# A nanobody against the helical surface of ZapA

ZapA is a bacterial cell division protein that associates with FtsZ, and the target here comes from Alphaproteobacteria. The site lies on helices that combine a hydrophobic patch with acidic, polar and basic side chains.

Target sequence: MVQISVTINGRAFRMACDDGEEERLQKLAERFDGWIGELRQAFGEIGDQRLTVMAGIMATDQLVELETKVRKLETELEELRSERQETKAVSSRQEAEIAGAINDMATQIESLASGLLASMKPS

Starting nanobody (VHH) sequence: QLQLVESGGGLVQAGGSMRLSCAASGTSIIRYMGWHRQAPGKQRELVAKISRDIIDYDDSVKGRFTISRDNTKNTVYLQMNSLKVEDTAVYYCAAGLYFSGSLLYWGQGTQVTVSS

Modelled complex:
Amino acid sequence: MVQISVTINGRAFRMACDDGEEERLQKLAERFDGWIGELRQAFGEIGDQRLTVMAGIMATDQLVELETKVRKLETELEELRSERQETKAVSSRQEAEIAGAINDMATQIESLASGLLASMKPS
Amino acid sequence: QLQLVESGGGLVQAGGSMRLSCAASGTSIIRYMGWHRQAPGKQRELVAKISRDIIDYDDSVKGRFTISRDNTKNTVYLQMNSLKVEDTAVYYCAAGLYFSGSLLYWGQGTQVTVSS
């Protein structure tokens, strides 16, 4: 466990993070701080806590949007998988029908040959 | 500050297709983007809007127009198919910011002219 310092809205915050997560956490803090700055530019000096809460709500809204998009993509993927399985099942049935027809023809040829051989024997 | 830059307008024959685009820059706190249009002598009216995954169309363009958004959420497109002379108007890109209520920011507009 490592401690790093991030700057958000001009204030330093010490945060614990796992080894190797330092750069990632810094980039997340920078992005969040950027949102606070944009909100201040748009709405003025309405309070540091209010601006921070607004940035948090924006992050949550974007998370919900991505979750919705992921669900839509997962649904589409499952539909495509079902279509592939149906196509594969149809192809397998056609192959089985062809194999069955070939076997039937072979049986008929064997029956004809056997009958021919039997008719050639002295009785 | 927020800038909206439209492109893609011009002249097209009735029945044709056209794609408009609008790039937003200067902020990342945009919640909503959309397209409005204003025909000569008429009030500006909503054509299509997109907020997250919610899309809304004016009845007069349903089935013909498709609004879409870049994965970055900073660019919105309007694909216009089966264009009619009645679609002739100046098309404005609009954006709404988080926490701004119904306040909209506007581009300068791009002319779309559909000839018979």
């Amino acid at each position: 466990m490592v401690q790093i310092s991030v700057t958000i809205n001009g204030r330093a915050f010490r945060m614990a993070c796992d080894d190797g997560e330092e750069e990632r956490l810094q980039k997340l803090a920078e992005r969040f701080d950027g949102w606070i700055g944009e909100l201040r530019q748009a709405f003025g000096e309405i309070g540091d806590q209010r601006l921070t809460v607004m940035a948090g709500i924006m992050a949550t809204d974007q998370l919900v949007e991505l979750e919705t998009k992921v669900r839509k993509l997962e649904t589409e993927l499952e539909e495509l998988r079902s279509e592939r399985q149906e196509t594969k099942a149809v192809s397998s049935r056609q192959e089985a029908e062809i194999a069955g027809a070939i076997n039937d023809m072979a049986t008929q040829i064997e029956s004809l040959a056997s009958g021919l051989l039997a008719s050639m024997k002295p009785s | 500050q927020l800038q909206l830059v439209e492109s893609g307008g011009g002249l097209v024959q009735a029945g044709g297709s056209m794609r408009l685009s609008c790039a937003a820059s200067g902020t990342s706190i945009i919640r909503y983007m959309g397209w409005h249009r204003q025909a000569p002598g008429k009030q500006r009216e909503l054509v299509a809007k997109i907020s997250r995954d919610i899309i809304d169309y004016d009845d007069s363009v349903k089935g013909r127009f498709t609004i879409s958004r870049d994965n970055t959420k900073n660019t919105v497109y309007l694909q216009m198919n089966s264009l009619k002379v009645e679609d002739t108007a100046v098309y404005y890109c609009a954006a709404g910011l988080y926490f701004s209520g119904s306040l909209l920011y506007w581009g300068q507009g791009t002319q779309v002219t559909v000839s018979s």

Numbering runs sequentially along each chain and follows no antibody scheme. All structures and outcomes come from computation, and none is measured in the laboratory.

In the starting model, the binder's CDR1 hydrogen-bonds to target Trp35 and Glu38, CDR2 lies by target Asp61 and Glu65, and CDR3 covers the patch around target Met58. Each variant mutates the current lead, initially the starting nanobody, and is compared with it.

## 1. D53V/L103E

With D53V/L103E, predicted affinity falls. Binder Asp53 in CDR2 sits near the like charge of target Glu65, while binder Leu103 in CDR3 has no consistent partner. The variant cannot be placed reliably on ZapA, and this comparison alone does not separate the two mutations.

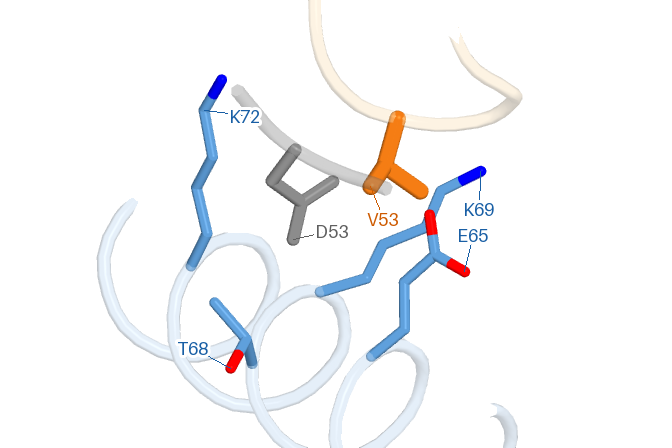
D53V beside target Glu65, Thr68, Lys69 and Lys72, with the old side chain gray, the new one orange and target residues blue. These views use one predicted model apiece and draw its polar contacts as dashes; the text follows the consensus of the predictions, so the two can differ.

## 2. D53V

On its own, D53V ranks far lower. Removing a carboxylate near target Glu65 might be expected to relieve repulsion, yet the model no longer settles on a binding mode. The contacts do not explain the loss, and Asp53 stays in the current lead.

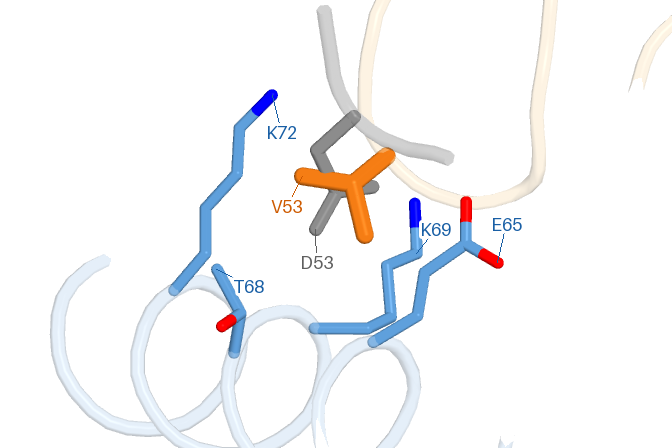
D53V with target Glu65, Thr68, Lys69 and Lys72.

## 3. Y98L

Predicted binding is weaker with Y98L. In CDR3, Tyr98 rests against target Met58 and Asp61 and hydrogen-bonds to the latter. Leucine remains hydrophobic but offers neither a flat ring nor a hydroxyl. Either loss could matter, although the variant's placement is too uncertain to tell.

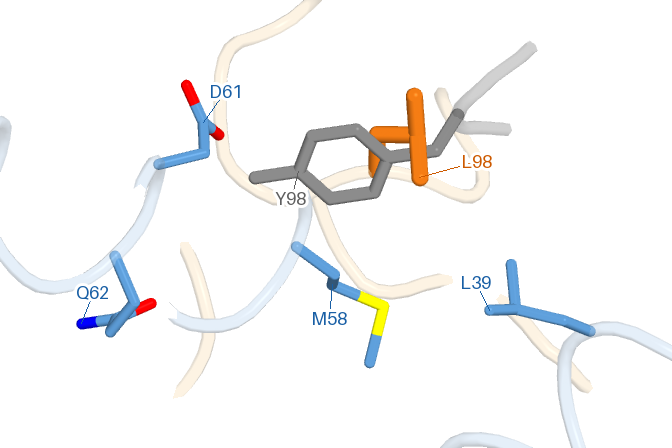
Y98L among target Leu39, Met58, Asp61 and Gln62.

## 4. Y98D

Y98D is strongly disfavored by the calculation, and no dependable complex emerges. Aspartate gives up the tyrosine's broad surface and would bring a negative charge toward target Asp61. That added repulsion plausibly makes it more costly than leucine.

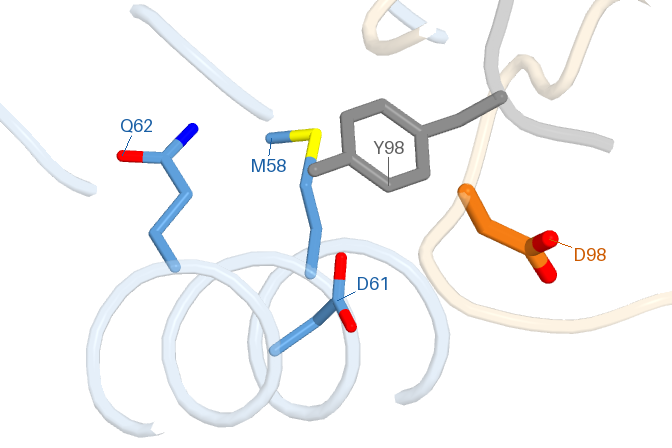
Y98D next to target Met58, Asp61 and Gln62.

## 5. F99V/S100I

The CDR3 pair F99V/S100I comes out far behind in the prediction. Binder Phe99 fills the patch formed by target Leu39, Phe43, Met54, Ile57 and Met58, whereas binder Ser100 only grazes Phe43. Valine is probably too short to span this patch, but with two mutations and no reliable geometry, the cause is not isolated.

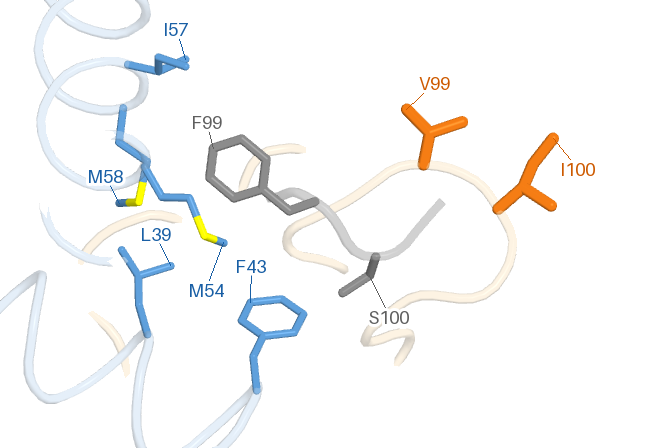
F99V/S100I laid onto the earlier design's pose, with target Leu39, Phe43, Met54, Ile57 and Met58.

## 6. L103E

L103E leaves predicted affinity essentially unchanged. Neither leucine nor glutamate at this CDR3 position makes lasting contact with ZapA, which likely explains the tolerance. The result also points to D53V as the source of the loss in variant 1. L103E is not carried forward.

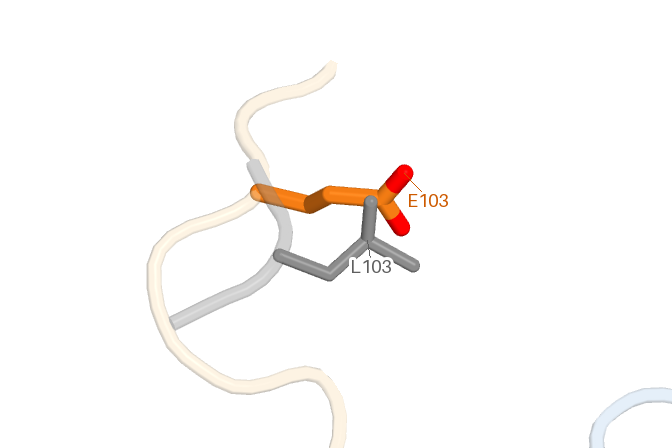
L103E, with no target residue near enough to be drawn.

## 7. D53K

Predicted affinity falls sharply with D53K. A lysine could in principle pair with target Glu65, but the model finds no convincing arrangement. Target Lys69 and Lys72 are also nearby and may suit an aspartate in this pose. That inference would fit the valine result as well, and it cautions against judging a charge by a single neighbor.

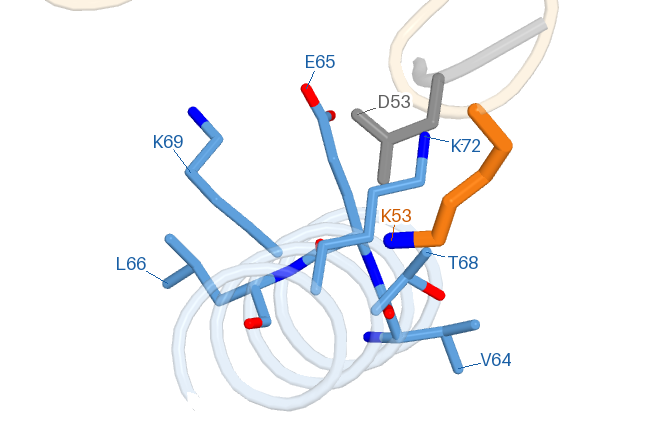
D53K laid onto the earlier design's pose, near target Glu65, Leu66, Lys69 and Lys72.

## 8. R31E/F99L

R31E/F99L ranks much lower. Binder Arg31 in CDR1 forms a salt bridge with target Asp61, an attraction that glutamate would turn into repulsion. Leucine at binder position 99 would also cover less of the hydrophobic patch than phenylalanine does. Both may contribute, and the variant has no trustworthy pose to distinguish them.

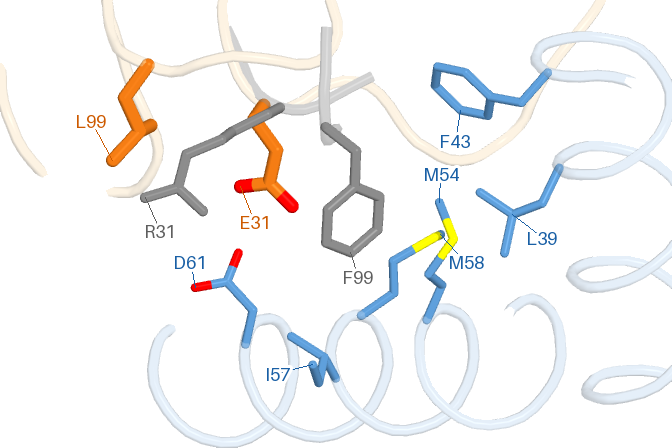
R31E/F99L laid onto the earlier design's pose, with target Leu39, Phe43, Met54, Ile57, Met58 and Asp61.

## 9. S28G

With S28G, predicted affinity rises greatly, and this variant becomes the current lead. Ser28 in CDR1 hydrogen-bonds to target Trp35 and Glu38, whereas glycine merely brushes target Ala42.

The nanobody also shifts on the helices. Binder Thr27 loses its hydrogen bond to target Glu38, and binder Arg52 moves its salt bridge from target Asp61 to Glu38. Binder Ile29 now meets target Ala42, and binder Ser51 hydrogen-bonds to target Gln62. Glycine's small size and backbone freedom may permit a better overall fit, worth more than the hydrogen bonds given up.

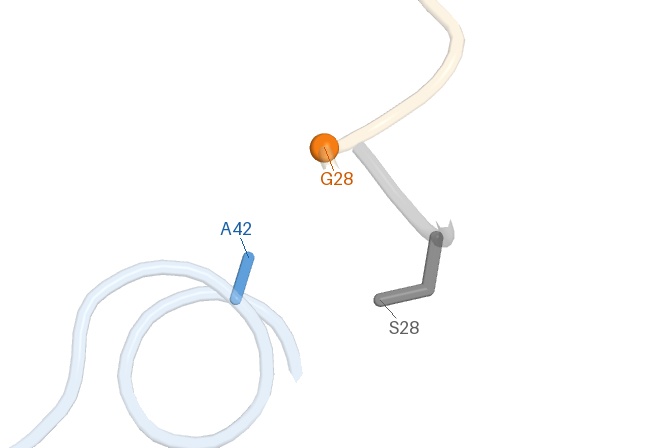
S28G near target Ala42, with the old binder laid onto the new pose.

## 10. Y98L/L103Y

Y98L/L103Y makes predicted binding much weaker. In the current lead, Tyr98 lies against target Met58 and Asp61 and hydrogen-bonds to Asp61 and Gln62, while binder Leu103 still has no regular partner. Loss of Tyr98 is the likelier cause, given variant 3, but the new complex is poorly defined and L103Y is not tested alone.

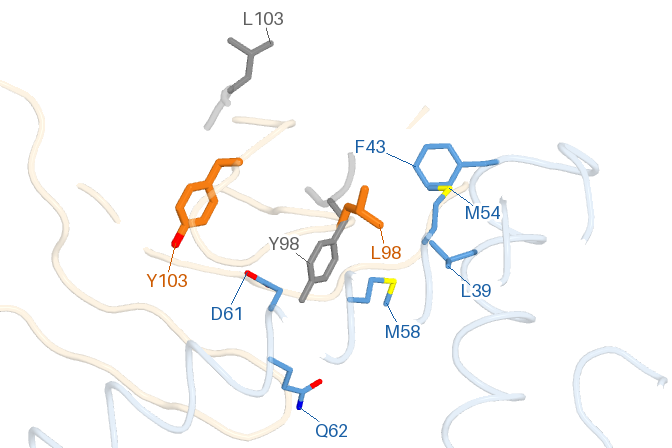
Y98L/L103Y with target Leu39, Phe43, Met54, Met58, Asp61 and Gln62.

## 11. D53V/G96R

D53V/G96R comes out ahead in the prediction, so both mutations join S28G in the current lead. In the shifted pose, binder Asp53 has no persistent contact, while valine nestles against target Gln62, Glu65 and Leu66. Position 96 in CDR3 does not steadily engage ZapA as either glycine or arginine. Three contacts lapse: binder Ile29 with target Ala42, binder Ser51 with target Gln62, and binder Ile54 with target Leu66.

Valine's new packing is a plausible source of the gain, though an indirect effect of Arg96 cannot be excluded. The contrast with variant 2 suggests that a mutation's value depends on the pose and sequence around it.

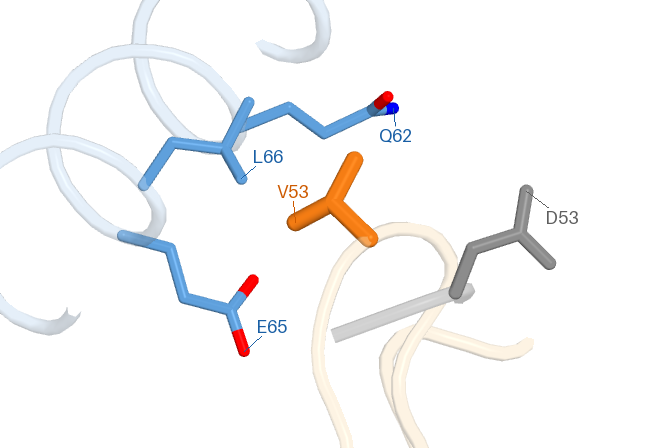
D53V against target Gln62, Glu65 and Leu66.

## 12. V53F/D56E

The calculation disfavors V53F/D56E, both in CDR2. Phenylalanine keeps contact with target Gln62 and Leu66 but not Glu65. Binder Asp56 forms salt bridges with target Lys69 and Lys72, whereas glutamate only skims Lys69, so conserving charge does not conserve the pairing here. Binder Ile29 and Ile54 regain their contacts with target Ala42 and Leu66, apparently without making up the difference.

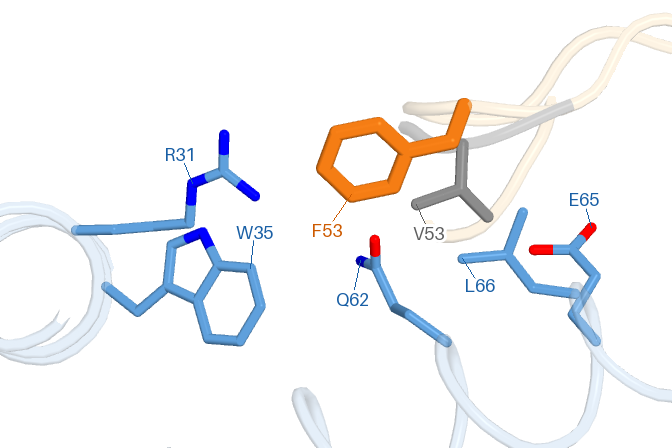
V53F with target Arg31, Trp35, Gln62, Glu65 and Leu66.

## 13. Y98D/F99Y

Predicted affinity falls steeply with Y98D/F99Y, and the pose shifts. Binder Asp98 sets a negative charge beside target Asp61, where tyrosine offers a hydrogen bond. Binder Tyr99 keeps most of the hydrophobic patch, losing target Ile57 but adding a hydrogen bond to the backbone of target Met54. Variant 4 suggests that Y98D could account for the fall, leaving the effect of F99Y unresolved.

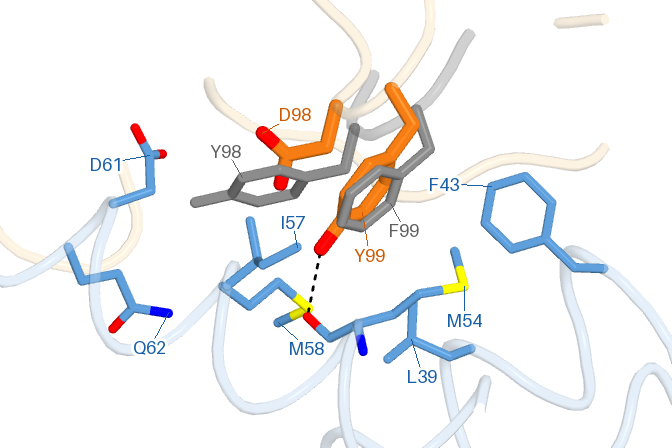
Y98D/F99Y among target Leu39, Phe43, Met54, Ile57, Met58, Asp61 and Gln62.

## 14. F99I

F99I ranks far below the current lead. Phenylalanine spans target Leu39, Phe43, Met54, Ile57 and Met58, but isoleucine reaches only Met54. Binder Tyr98 also loses its hydrogen bond to target Asp61, while binder Ile29 picks up target Ala42. This single mutation suggests that hydrophobicity is not enough, and that the patch needs the reach and shape of the ring.

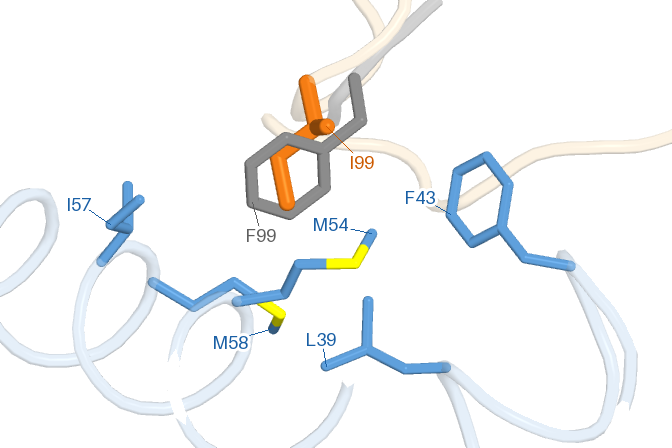
F99I with target Leu39, Phe43, Met54, Ile57 and Met58.

## 15. S51R/D56E

For S51R/D56E, predicted binding is far weaker. In CDR2, Ser51 hydrogen-bonds to target Glu65, and arginine replaces this with salt bridges to target Asp61 and Glu65.

The rest of the loop seems to pay for them. Binder Glu56 holds neither target lysine, binder Ile55 loses its backbone hydrogen bond to target Lys69, and binder Val53 leaves target Gln62. Binder Arg52 trades its bridge to target Glu38 for hydrogen bonds to target Gln62 and Glu65, and approaches the like charge of target Arg31. Neither mutation can be blamed alone.

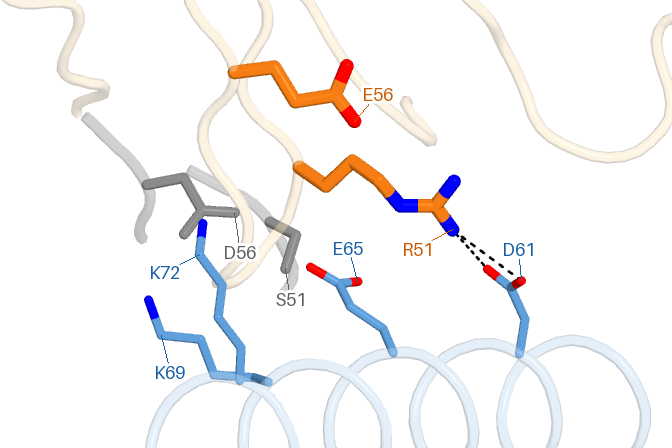
S51R/D56E with target Asp61, Glu65, Lys69 and Lys72.

## 16. G28D/S51Y

G28D/S51Y is heavily disfavored by the calculation. It enlarges two small binder residues: Gly28, which lightly touches target Ala42, and Ser51, which hydrogen-bonds to target Glu65. Crowding at either position is conceivable, but no well-defined complex is available to show it.

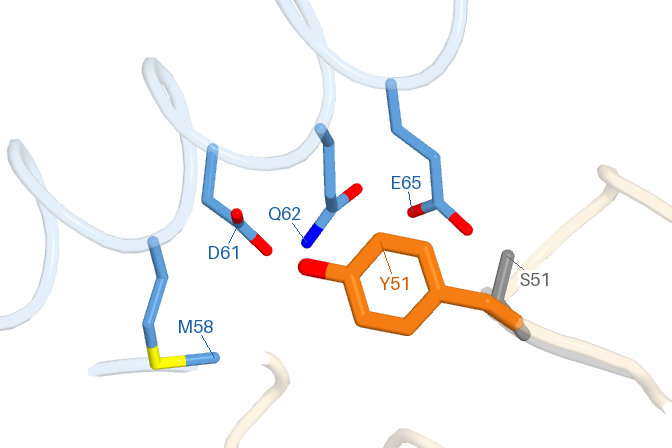
S51Y laid onto the earlier design's pose, near target Met58, Asp61, Gln62 and Glu65.

## 17. G28D

G28D alone comes out far behind in the prediction. Glycine's light touch on target Ala42 gives way to glancing contacts with target Trp35, Glu38 and Met58, and the nanobody shifts. Binder Thr27 regains target Glu38, binder Arg31 pairs with target Glu65, and binder Val53 moves from target Gln62 to Lys69. Binder Arg52 loses its bridge to Glu38, and binder Ile54 its packing against Lys69. As with serine, a side chain here seems to hinder the favored pose, and a negative charge near Glu38 may add to the cost.

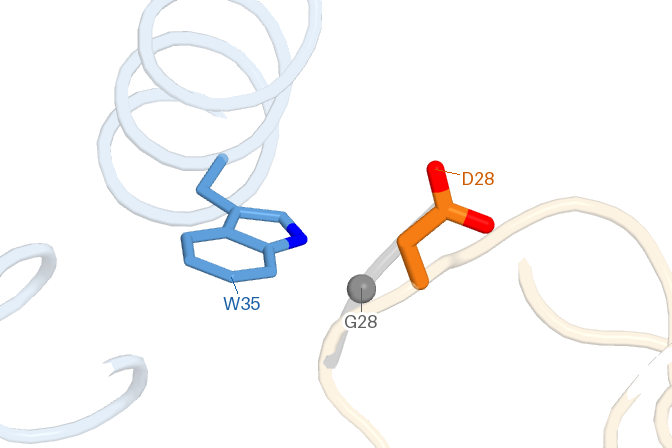
G28D near target Trp35, with the old binder laid onto the new pose.

## What this ZapA surface asks of a binder

The best design overall is variant 11, which carries S28G/D53V/G96R. It ranks far higher than the starting nanobody, and its interface is predicted with moderate confidence.

Final sequence: QLQLVESGGGLVQAGGSMRLSCAASGTGIIRYMGWHRQAPGKQRELVAKISRVIIDYDDSVKGRFTISRDNTKNTVYLQMNSLKVEDTAVYYCAARLYFSGSLLYWGQGTQVTVSS

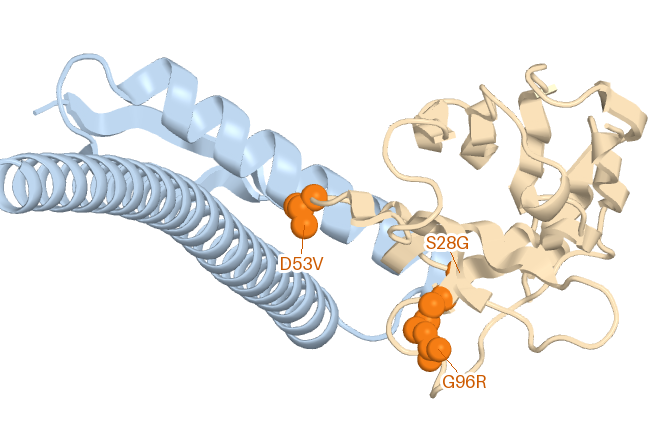
The whole final complex, with ZapA pale blue, the nanobody pale orange and side chains that differ from the start as orange spheres.

The predictions favor an aromatic pair in CDR3. Binder Phe99 spans target Leu39, Phe43, Met54, Ile57 and Met58, while binder Tyr98 covers Met58 and hydrogen-bonds to target Asp61. In CDR1, glycine is preferred at position 28, with Ile29 extending the hydrophobic contact and Arg31 pairing with target Asp61.

In the favored pose, CDR2 follows the target's chemistry from acidic to basic. Its small Ser51 hydrogen-bonds to target Glu65, its Arg52 pairs with target Glu38, and its compact Val53 fits against target Gln62, Glu65 and Leu66. Binder Ile54 and the backbone of Ile55 engage target Lys69, and the short carboxylate of binder Asp56 bridges target Lys69 and Lys72. Val53 is favored only alongside Gly28 and Arg96, and the contribution of Arg96 itself remains unknown.

The calculations argue against aliphatic replacements for either aromatic residue, an acid at binder position 98, and serine or aspartate at position 28. Bulky residues at binder position 51 and glutamate at 31 or 56 also appear unfavorable, although each is seen only in combination. Across the series, the predictions favor a good joint fit of all three loops over any one extra hydrogen bond or salt bridge.